Client: The target is Prp, a ribosomal processing cysteine protease from Clostridia: MITAKFVYSGDVITEFSVSGHSGSAERGKDIICSAVSSAAYMTVNTLTEIMLLNPEITEKDGFLGIRLTQKEAAAANDLLRGFELHLKELSEIYPNYIKIERGAE

The starting design is a 74-residue minibinder: SENTREYMERMFERLYNIGKDLLEELEDIDPDSEDAREKRRMLRLIAREMRDMRRNFGISDDRAEDLMEEIERV

Predicted starting complex, target first:
Amino acid sequence: MITAKFVYSGDVITEFSVSGHSGSAERGKDIICSAVSSAAYMTVNTLTEIMLLNPEITEKDGFLGIRLTQKEAAAANDLLRGFELHLKELSEIYPNYIKIERGAE
Amino acid sequence: SENTREYMERMFERLYNIGKDLLEELEDIDPDSEDAREKRRMLRLIAREMRDMRRNFGISDDRAEDLMEEIERV
Repeated sequence: MITAKFVYSGDVITEFSVSGHSGSAERGKDIICSAVSSAAYMTVNTLTEIMLLNPEITEKDGFLGIRLTQKEAAAANDLLRGFELHLKELSEIYPNYIKIERGAE
Repeated sequence: SENTREYMERMFERLYNIGKDLLEELEDIDPDSEDAREKRRMLRLIAREMRDMRRNFGISDDRAEDLMEEIERV
């Protein structure tokens, strides 16, 4: 199971994480892991290389976490909501592989 | 970054190998079976992801196009 978690402060996403996206013996999960990883890293690259923000990044095996200041998150909110929407649509197609969680500070 | 590209290259290689295996398996089963439909669905997702990875992360491997052509025939 791949878990994507989005942390809101008010209406603004300030933090997200993706876990369980490392490879596995199940081919269906591997395919979905690559789709989620591709979207997540495209989002990170947009934050760092296009918007020139400096998020706090935590990377380890099967985990990617991003934390933004409130100011950075406000600037990136459309991008982050688009990423959340993308993963929600994937979870509707592949509900056995992806879980989307929403939290609050 | 180069660490992200290296990670995506490893994922690309795994997808390519899964796609080749699925195409081979598909040749030996009833094309109208549920198993065949599931394998074709997986193949279409693989082809889409490999193409996106080449475009978004600069992976220079033309195997995605060859695999996509094979997928269109199944």

Where does it sit?

Consultant: Two binder helices lie across a mostly helical stretch of the target, from Arg27 past Ile31 and Ser34 to Tyr41 and Met42, with the target's loop residue Tyr94 alongside. Every structure and effect on binding here comes from computation, not experiment. Each variant is compared with the template, the best design so far, and replaces it only by doing better.

Client: Does p.Asp52Asn undermine what the template already does well?

Consultant: No, it is predicted to keep pace. Neither aspartate nor asparagine at this spot on the binder's second helix makes steady contact with the target. Binder Met53 loses touch with target Ser34, at no evident cost.

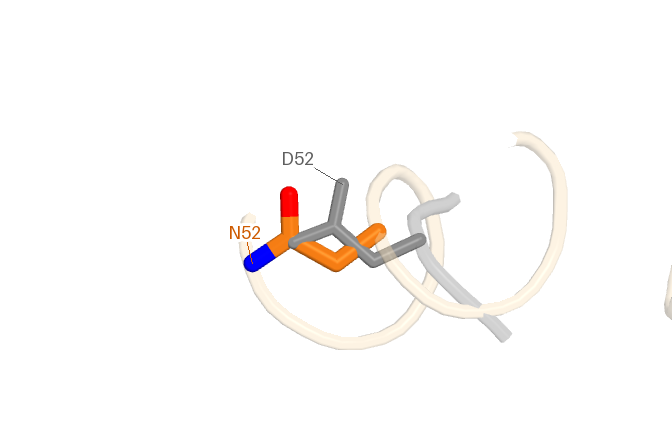
Close-up of p.Asp52Asn, with the old side chain gray and the new one orange; target residues, blue when shown, are too distant to appear. These views use one predicted model apiece and draw its polar contacts as dashes; a bond that most other predictions lack is treated as absent in the text.

Client: Tell me whether p.Phe57Tyr gains or loses affinity.

Consultant: Neither; predicted affinity is about the same. Phe57, on the binder's second helix, rests against target Ser38, Tyr41 and Met42. Tyrosine still meets the latter pair and hydrogen-bonds to the backbone of Ser38 and Met42, perhaps only repaying the cost of taking its hydroxyl out of water.

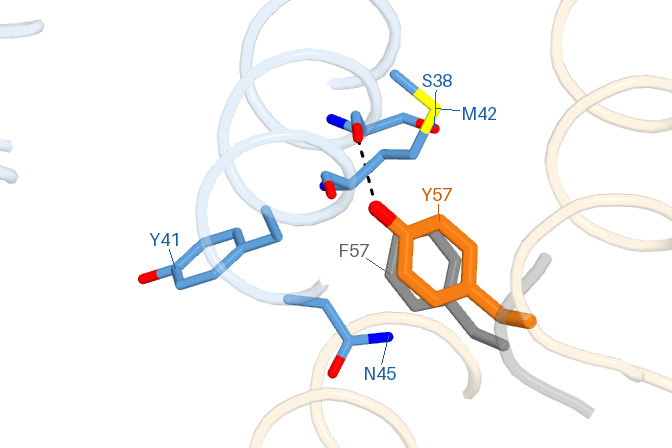
p.Phe57Tyr beside target Ser38, Tyr41, Met42 and Asn45.

Client: True or false: the p.Glu25Tyr variant binds less tightly than the template.

Consultant: True, it is predicted to bind far less tightly. Glu25, on the binder's first helix, forms a salt bridge with target Arg27. The tyrosine cannot be placed reliably, but losing that charge pairing is a plausible cause.

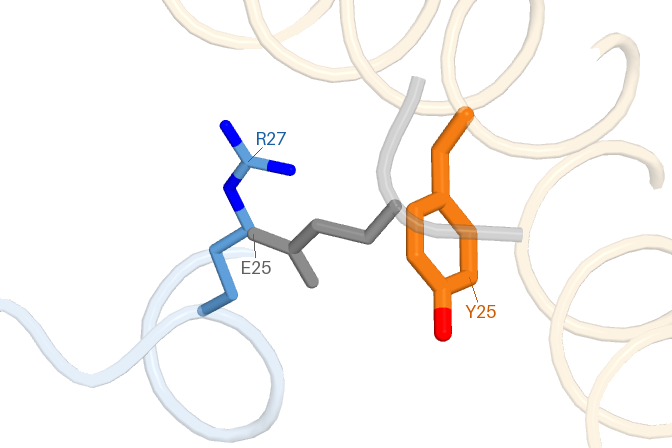
p.Glu25Tyr beside target Arg27.

Client: Would p.Asn3Tyr + p.Leu22Phe be a gain or a loss for binding?

Consultant: A predicted gain, and both mutations enter the template. In the binder's opening loop, Asn3 has no steady partner, whereas Tyr3 reaches target Glu59. On the first helix, Phe22 keeps leucine's contact with target Arg27 and adds Ile31. Binder Met42 also picks up target Tyr94. The larger rings probably cover more surface, though neither can be credited alone.

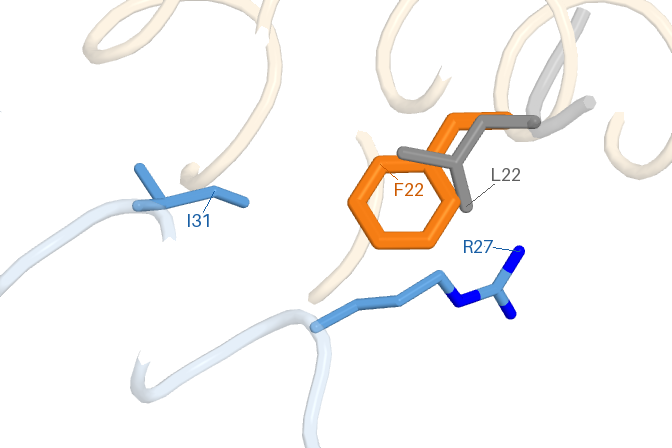
p.Leu22Phe beside target Arg27 and Ile31.

Client: My statement is that p.Glu2Arg would impair recognition of the target. True?

Consultant: Not true; modelled recognition stays steady. Neither side chain at this binder loop position engages the target consistently, which may be why reversing the charge matters little.

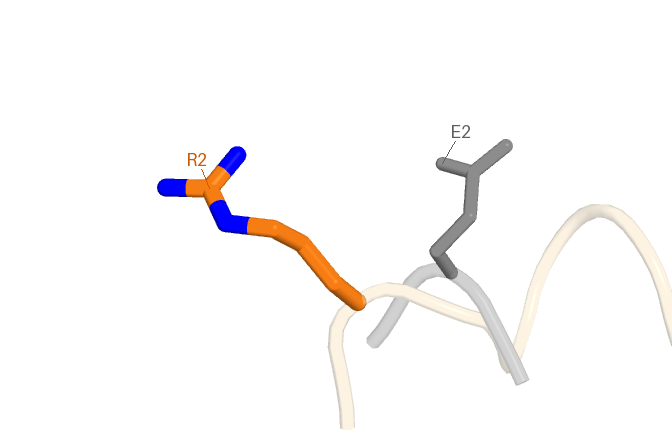
p.Glu2Arg, with no target residue near enough to draw.

Client: Evaluate the effect of p.Phe57Met on affinity.

Consultant: Predicted affinity decreases. The phenylalanine lies against target Ser38, Tyr41 and Met42, while the methionine's placement is uncertain. Since tyrosine is tolerated here, this patch seems to prefer a broad, rigid ring to a flexible hydrophobic chain.

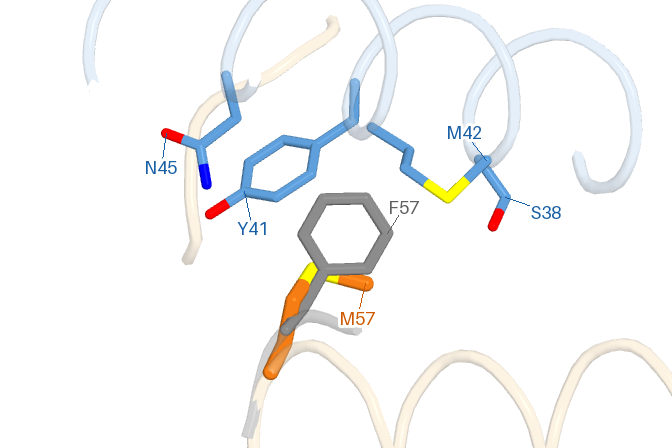
p.Phe57Met beside target Ser38, Tyr41, Met42 and Asn45.

Client: Does p.Arg14Asp undermine the template's hold on the target?

Consultant: Yes, it is predicted to. Arg14, on the binder's first helix, forms a salt bridge with target Asp30. Aspartate has no lasting contact and may be repelled by that same acid. Binder Phe57 also loses target Ser38.

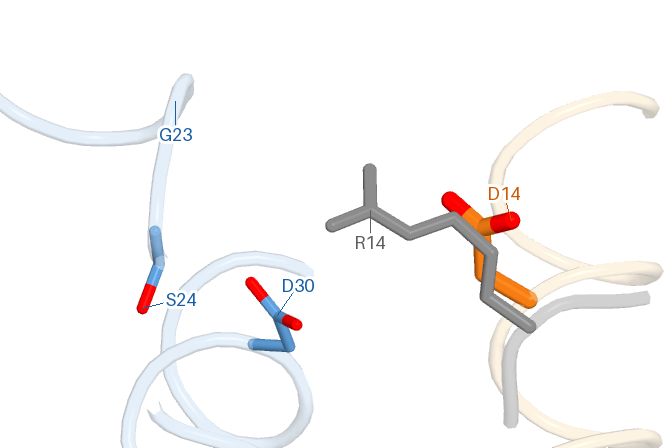
p.Arg14Asp beside target Gly23, Ser24 and Asp30.

Client: Does p.Tyr3His + p.Phe57Thr gain or lose affinity?

Consultant: It loses a great deal of predicted affinity. In the template, Tyr3 meets target Glu59 and Phe57 covers the patch around target Tyr41; neither replacement has a dependable position. Threonine's lack of a ring fits the methionine result, but the histidine may share the blame.

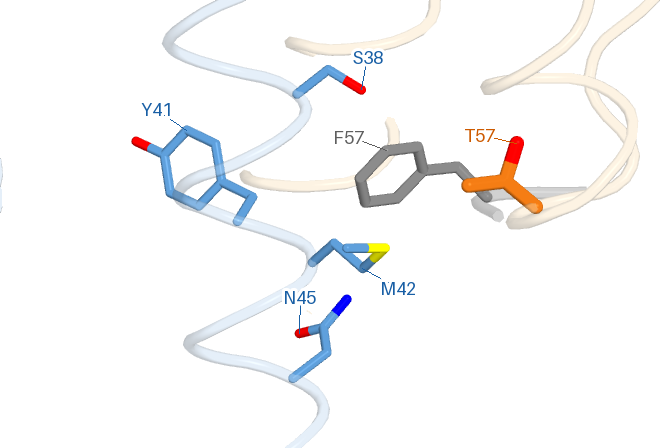
p.Phe57Thr, laid onto the template's pose, beside target Ser38, Tyr41, Met42 and Asn45.

Client: True or false: p.Ile18Glu + p.Asn56Ser binds less tightly than the template.

Consultant: True, computed binding is far weaker. Binder Ile18, on the first helix, nestles against target Arg27 and Ile31, and binder Asn56, on the second, touches target Met42. Where the new side chains sit is unclear. A charge beside hydrophobic Ile31 could be costly, although the two mutations are not separated.

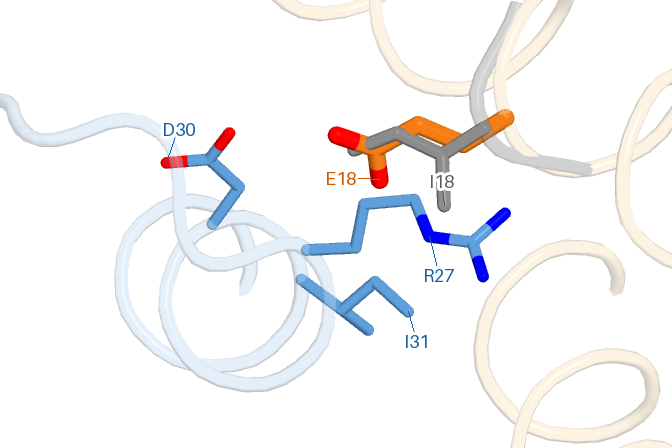
p.Ile18Glu beside target Arg27, Asp30 and Ile31.

Client: Would p.Met11Glu be a gain or a loss?

Consultant: A predicted loss. Met11, on the binder's first helix, presses against target Ser34, and glutamate hydrogen-bonds to that serine instead. The bond probably cannot pay for partly burying a charge, especially with target Asp30 nearby.

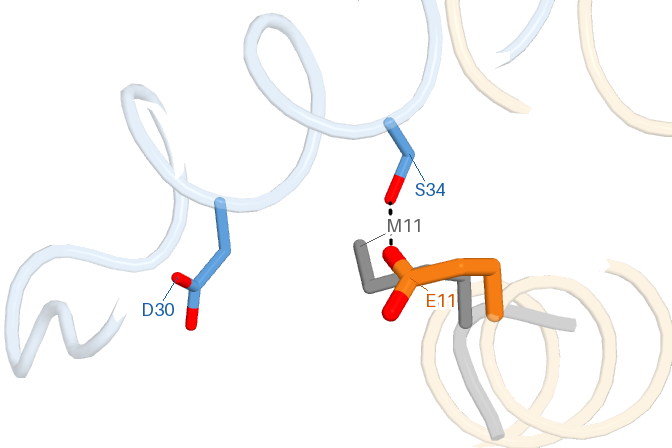
p.Met11Glu beside target Asp30 and Ser34.

Client: Suppose I say p.Arg14Ser + p.Asp21Ser would impair recognition. True?

Consultant: True, recognition is expected to suffer. Binder Arg14 pairs with target Asp30, while binder Asp21 only grazes target Arg27. Neither serine is placed with confidence. Losing the salt bridge would fit the p.Arg14Asp result, though position 21 may contribute.

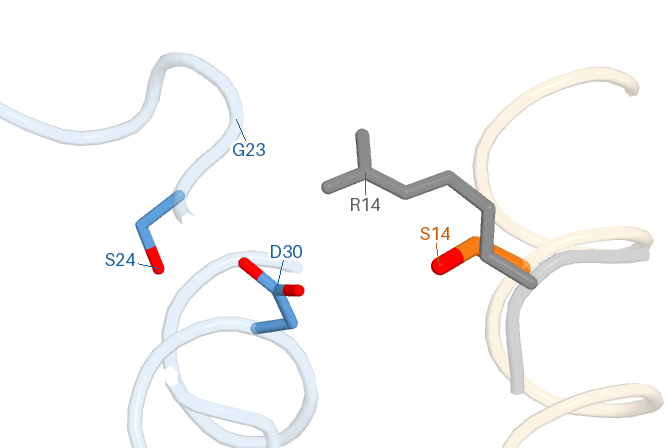
p.Arg14Ser beside target Gly23, Ser24 and Asp30.

Client: Evaluate what p.Met42Trp does to affinity.

Consultant: Predicted affinity increases, and Trp42 joins the template. On the binder's second helix, methionine touches target Ile31 and Tyr94. Tryptophan keeps both and extends to Gly28, Ile32 and Tyr97, suggesting that its large ring better fills a mostly hydrophobic hollow. Binder Met8 also gains contact with target Tyr41, and binder Arg14 settles against target Asp30.

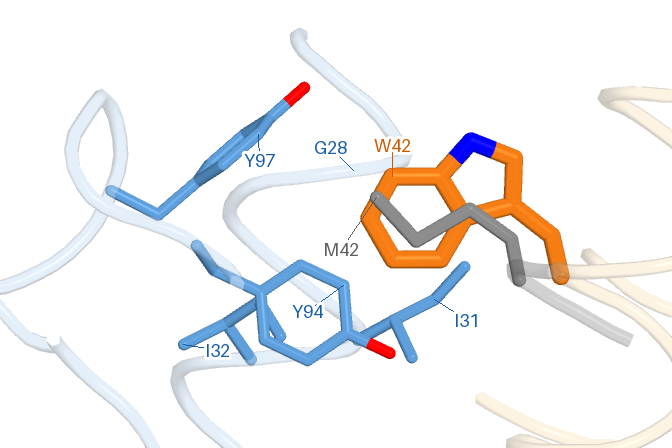
p.Met42Trp among target Gly28, Ile31, Ile32, Tyr94 and Tyr97.

Client: Does p.Tyr7Gln undermine what the template does well?

Consultant: No, it is predicted to build on it, and becomes the template. Tyr7, on the binder's first helix, hydrogen-bonds to target Ser37 and leans on Ser37 and Tyr41, yet glutamine holds no steady contact. Binder Met11 trades target Cys33 for Ser37. These contacts do not readily explain the gain.

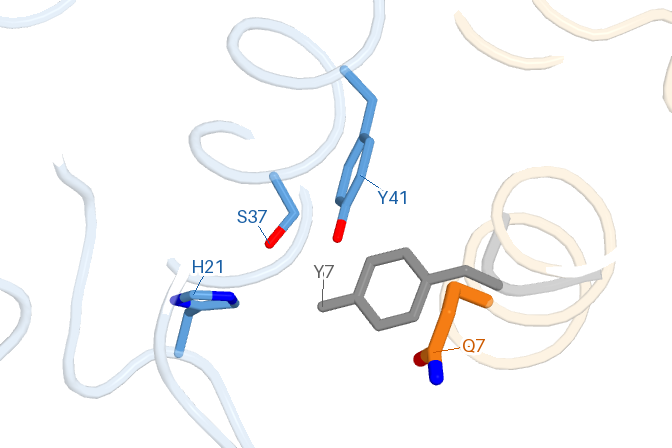
p.Tyr7Gln beside target His21, Ser37 and Tyr41.

Client: Tell me whether p.Met11Lys + p.Phe22Leu gains or loses affinity.

Consultant: It loses heavily in the prediction. Binder Met11 lies against target Ser34 and Ser37, and binder Phe22 against target Arg27; neither replacement can be located reliably. Lysine, like glutamate, may put a charge where a neutral chain fits better, but the ring at 22 disappears too.

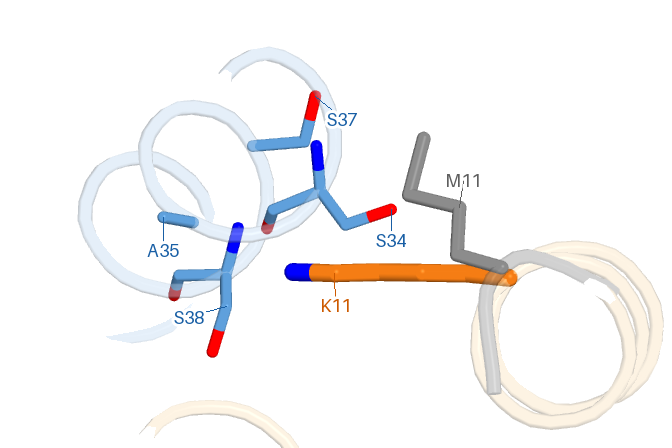
p.Met11Lys, laid onto the template's pose, beside target Ser34, Ala35, Ser37 and Ser38.

Client: True or false: p.Phe22Gln + p.Glu25Ser binds less tightly than the template.

Consultant: True, modelled binding is far weaker. Both original residues hold target Arg27, Phe22 through its ring and Glu25 through its charge. The new positions are uncertain, but glutamine and serine offer neither feature, which probably loosens that hold.

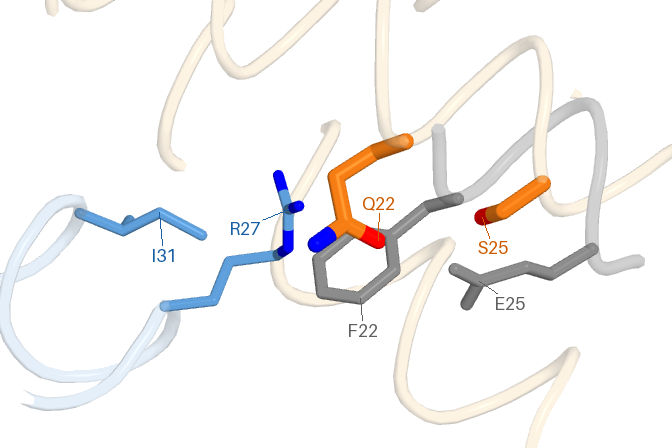
p.Phe22Gln + p.Glu25Ser beside target Arg27 and Ile31.

Client: Would p.Thr4Gly + p.Gln7Glu be a gain or a loss?

Consultant: A predicted gain, so both are carried forward. Thr4, in the binder's loop, rests on target Tyr41, which glycine only brushes. Glu7, unlike glutamine, lies against that tyrosine and hydrogen-bonds to it. Binder Tyr3 now meets target Tyr41 and Val44, and its backbone hydrogen-bonds to target Asn45. Glycine may let the loop settle differently, but the credit cannot be divided.

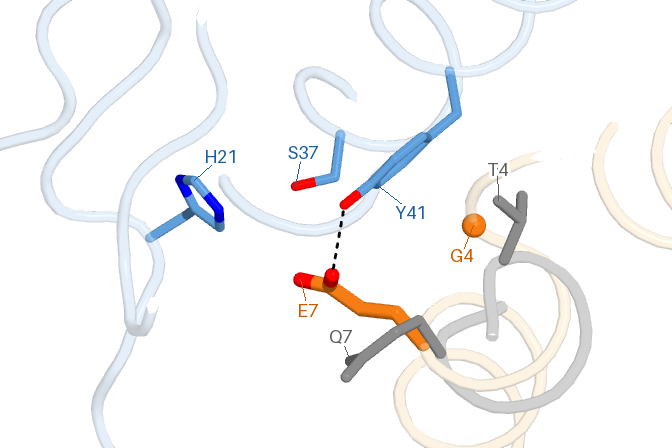
p.Thr4Gly + p.Gln7Glu beside target His21, Ser37 and Tyr41.

Client: I put it that p.Tyr3Leu + p.Phe22Thr would impair recognition. True?

Consultant: True, predicted recognition is impaired. Leu3 keeps tyrosine's contacts with target Tyr41, Val44, Asn45 and Ile57, and adds Glu59. Thr22 swaps a ring's contact with target Arg27 for a hydrogen bond. Meanwhile binder Met53 loses target Ser34 and Ser38, and binder Phe57 loses Ser38. A looser second helix may be the cost, though which mutation is responsible is unclear.

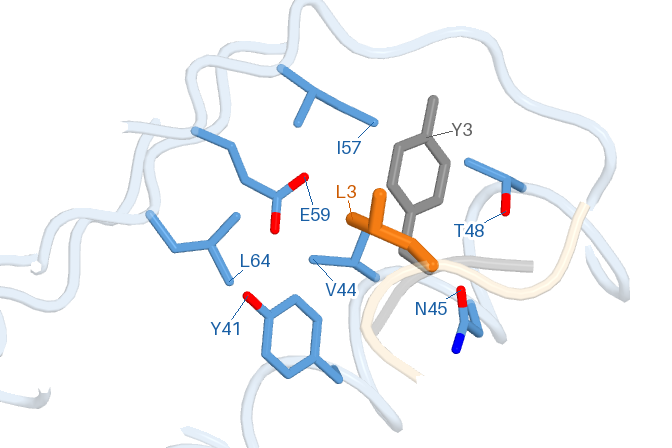
p.Tyr3Leu beside target Tyr41, Val44, Asn45, Ile57 and Glu59.

Client: Evaluate the effect of p.Met8Tyr + p.Arg41Trp on affinity.

Consultant: Predicted affinity decreases sharply. Met8, on the binder's first helix, fits against target Ser37, Ser38 and Tyr41; tyrosine gives up Ser37 and hydrogen-bonds to the Ser38 backbone. Binder Arg41 has no steady partner, and tryptophan merely skims target Ile93 and Tyr94. Binder Arg14 gains a hydrogen bond to the backbone of target Ser24, but binder Glu7 loses its bond to target Tyr41, and binder Met53 leaves target Ser34 and Ser38. Added bulk at either site may unsettle the surrounding fit.

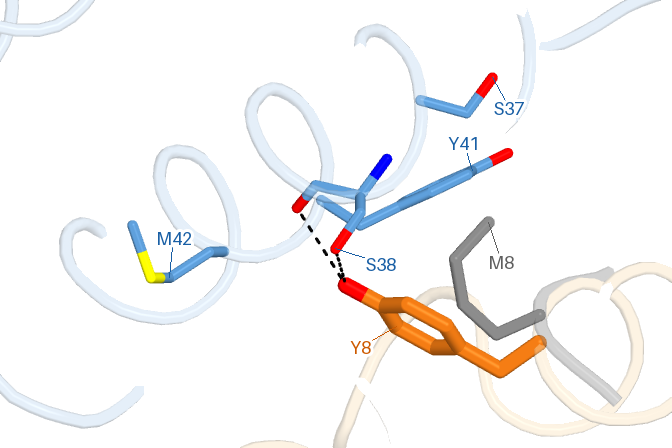
p.Met8Tyr beside target Ser37, Ser38, Tyr41 and Met42.

Client: Which design comes out best overall?

Consultant: The one carrying p.Asn3Tyr + p.Thr4Gly + p.Tyr7Glu + p.Leu22Phe + p.Met42Trp. Its predicted binding is far better than the starting design's, and its interface is modelled with confidence. Its sequence is: SEYGREEMERMFERLYNIGKDFLEELEDIDPDSEDAREKRRWLRLIAREMRDMRRNFGISDDRAEDLMEEIERV

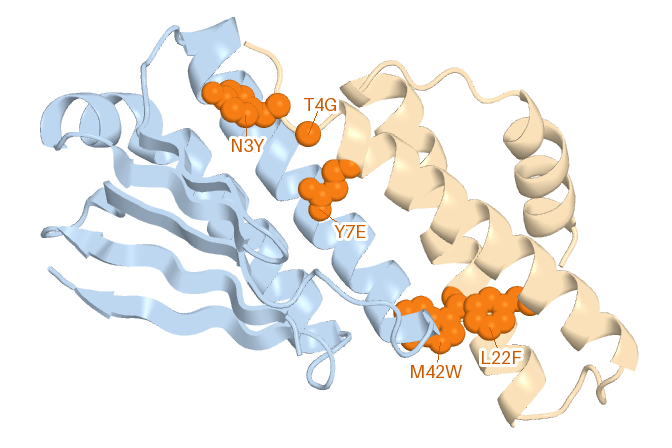
The whole final complex, with the target pale blue, the binder pale orange and side chains that differ from the start as orange spheres.

Client: What does this target want from a binder?

Consultant: The predictions favor a large aromatic residue at binder position 42, facing target Ile31, Ile32, Tyr94 and Tyr97, while binder Leu15, Ile18, Leu45 and Ile46 give Ile31 a hydrophobic surround. They favor complementary charges, binder Arg14 for target Asp30 and binder Glu25 for target Arg27, and probably a ring at 22 against that arginine.

Along target Ser34 to Tyr41, they favor methionine at binder position 11, perhaps also at 8, and phenylalanine or tyrosine at 57. Binder Tyr3, Gly4 and Glu7 suit the region around target Tyr41, though their support comes only from combined mutations.

They argue against a charge at binder position 11 and possibly 18, against removing either salt bridge or the ring at 57, and against trading a snug fit for a new hydrogen bond.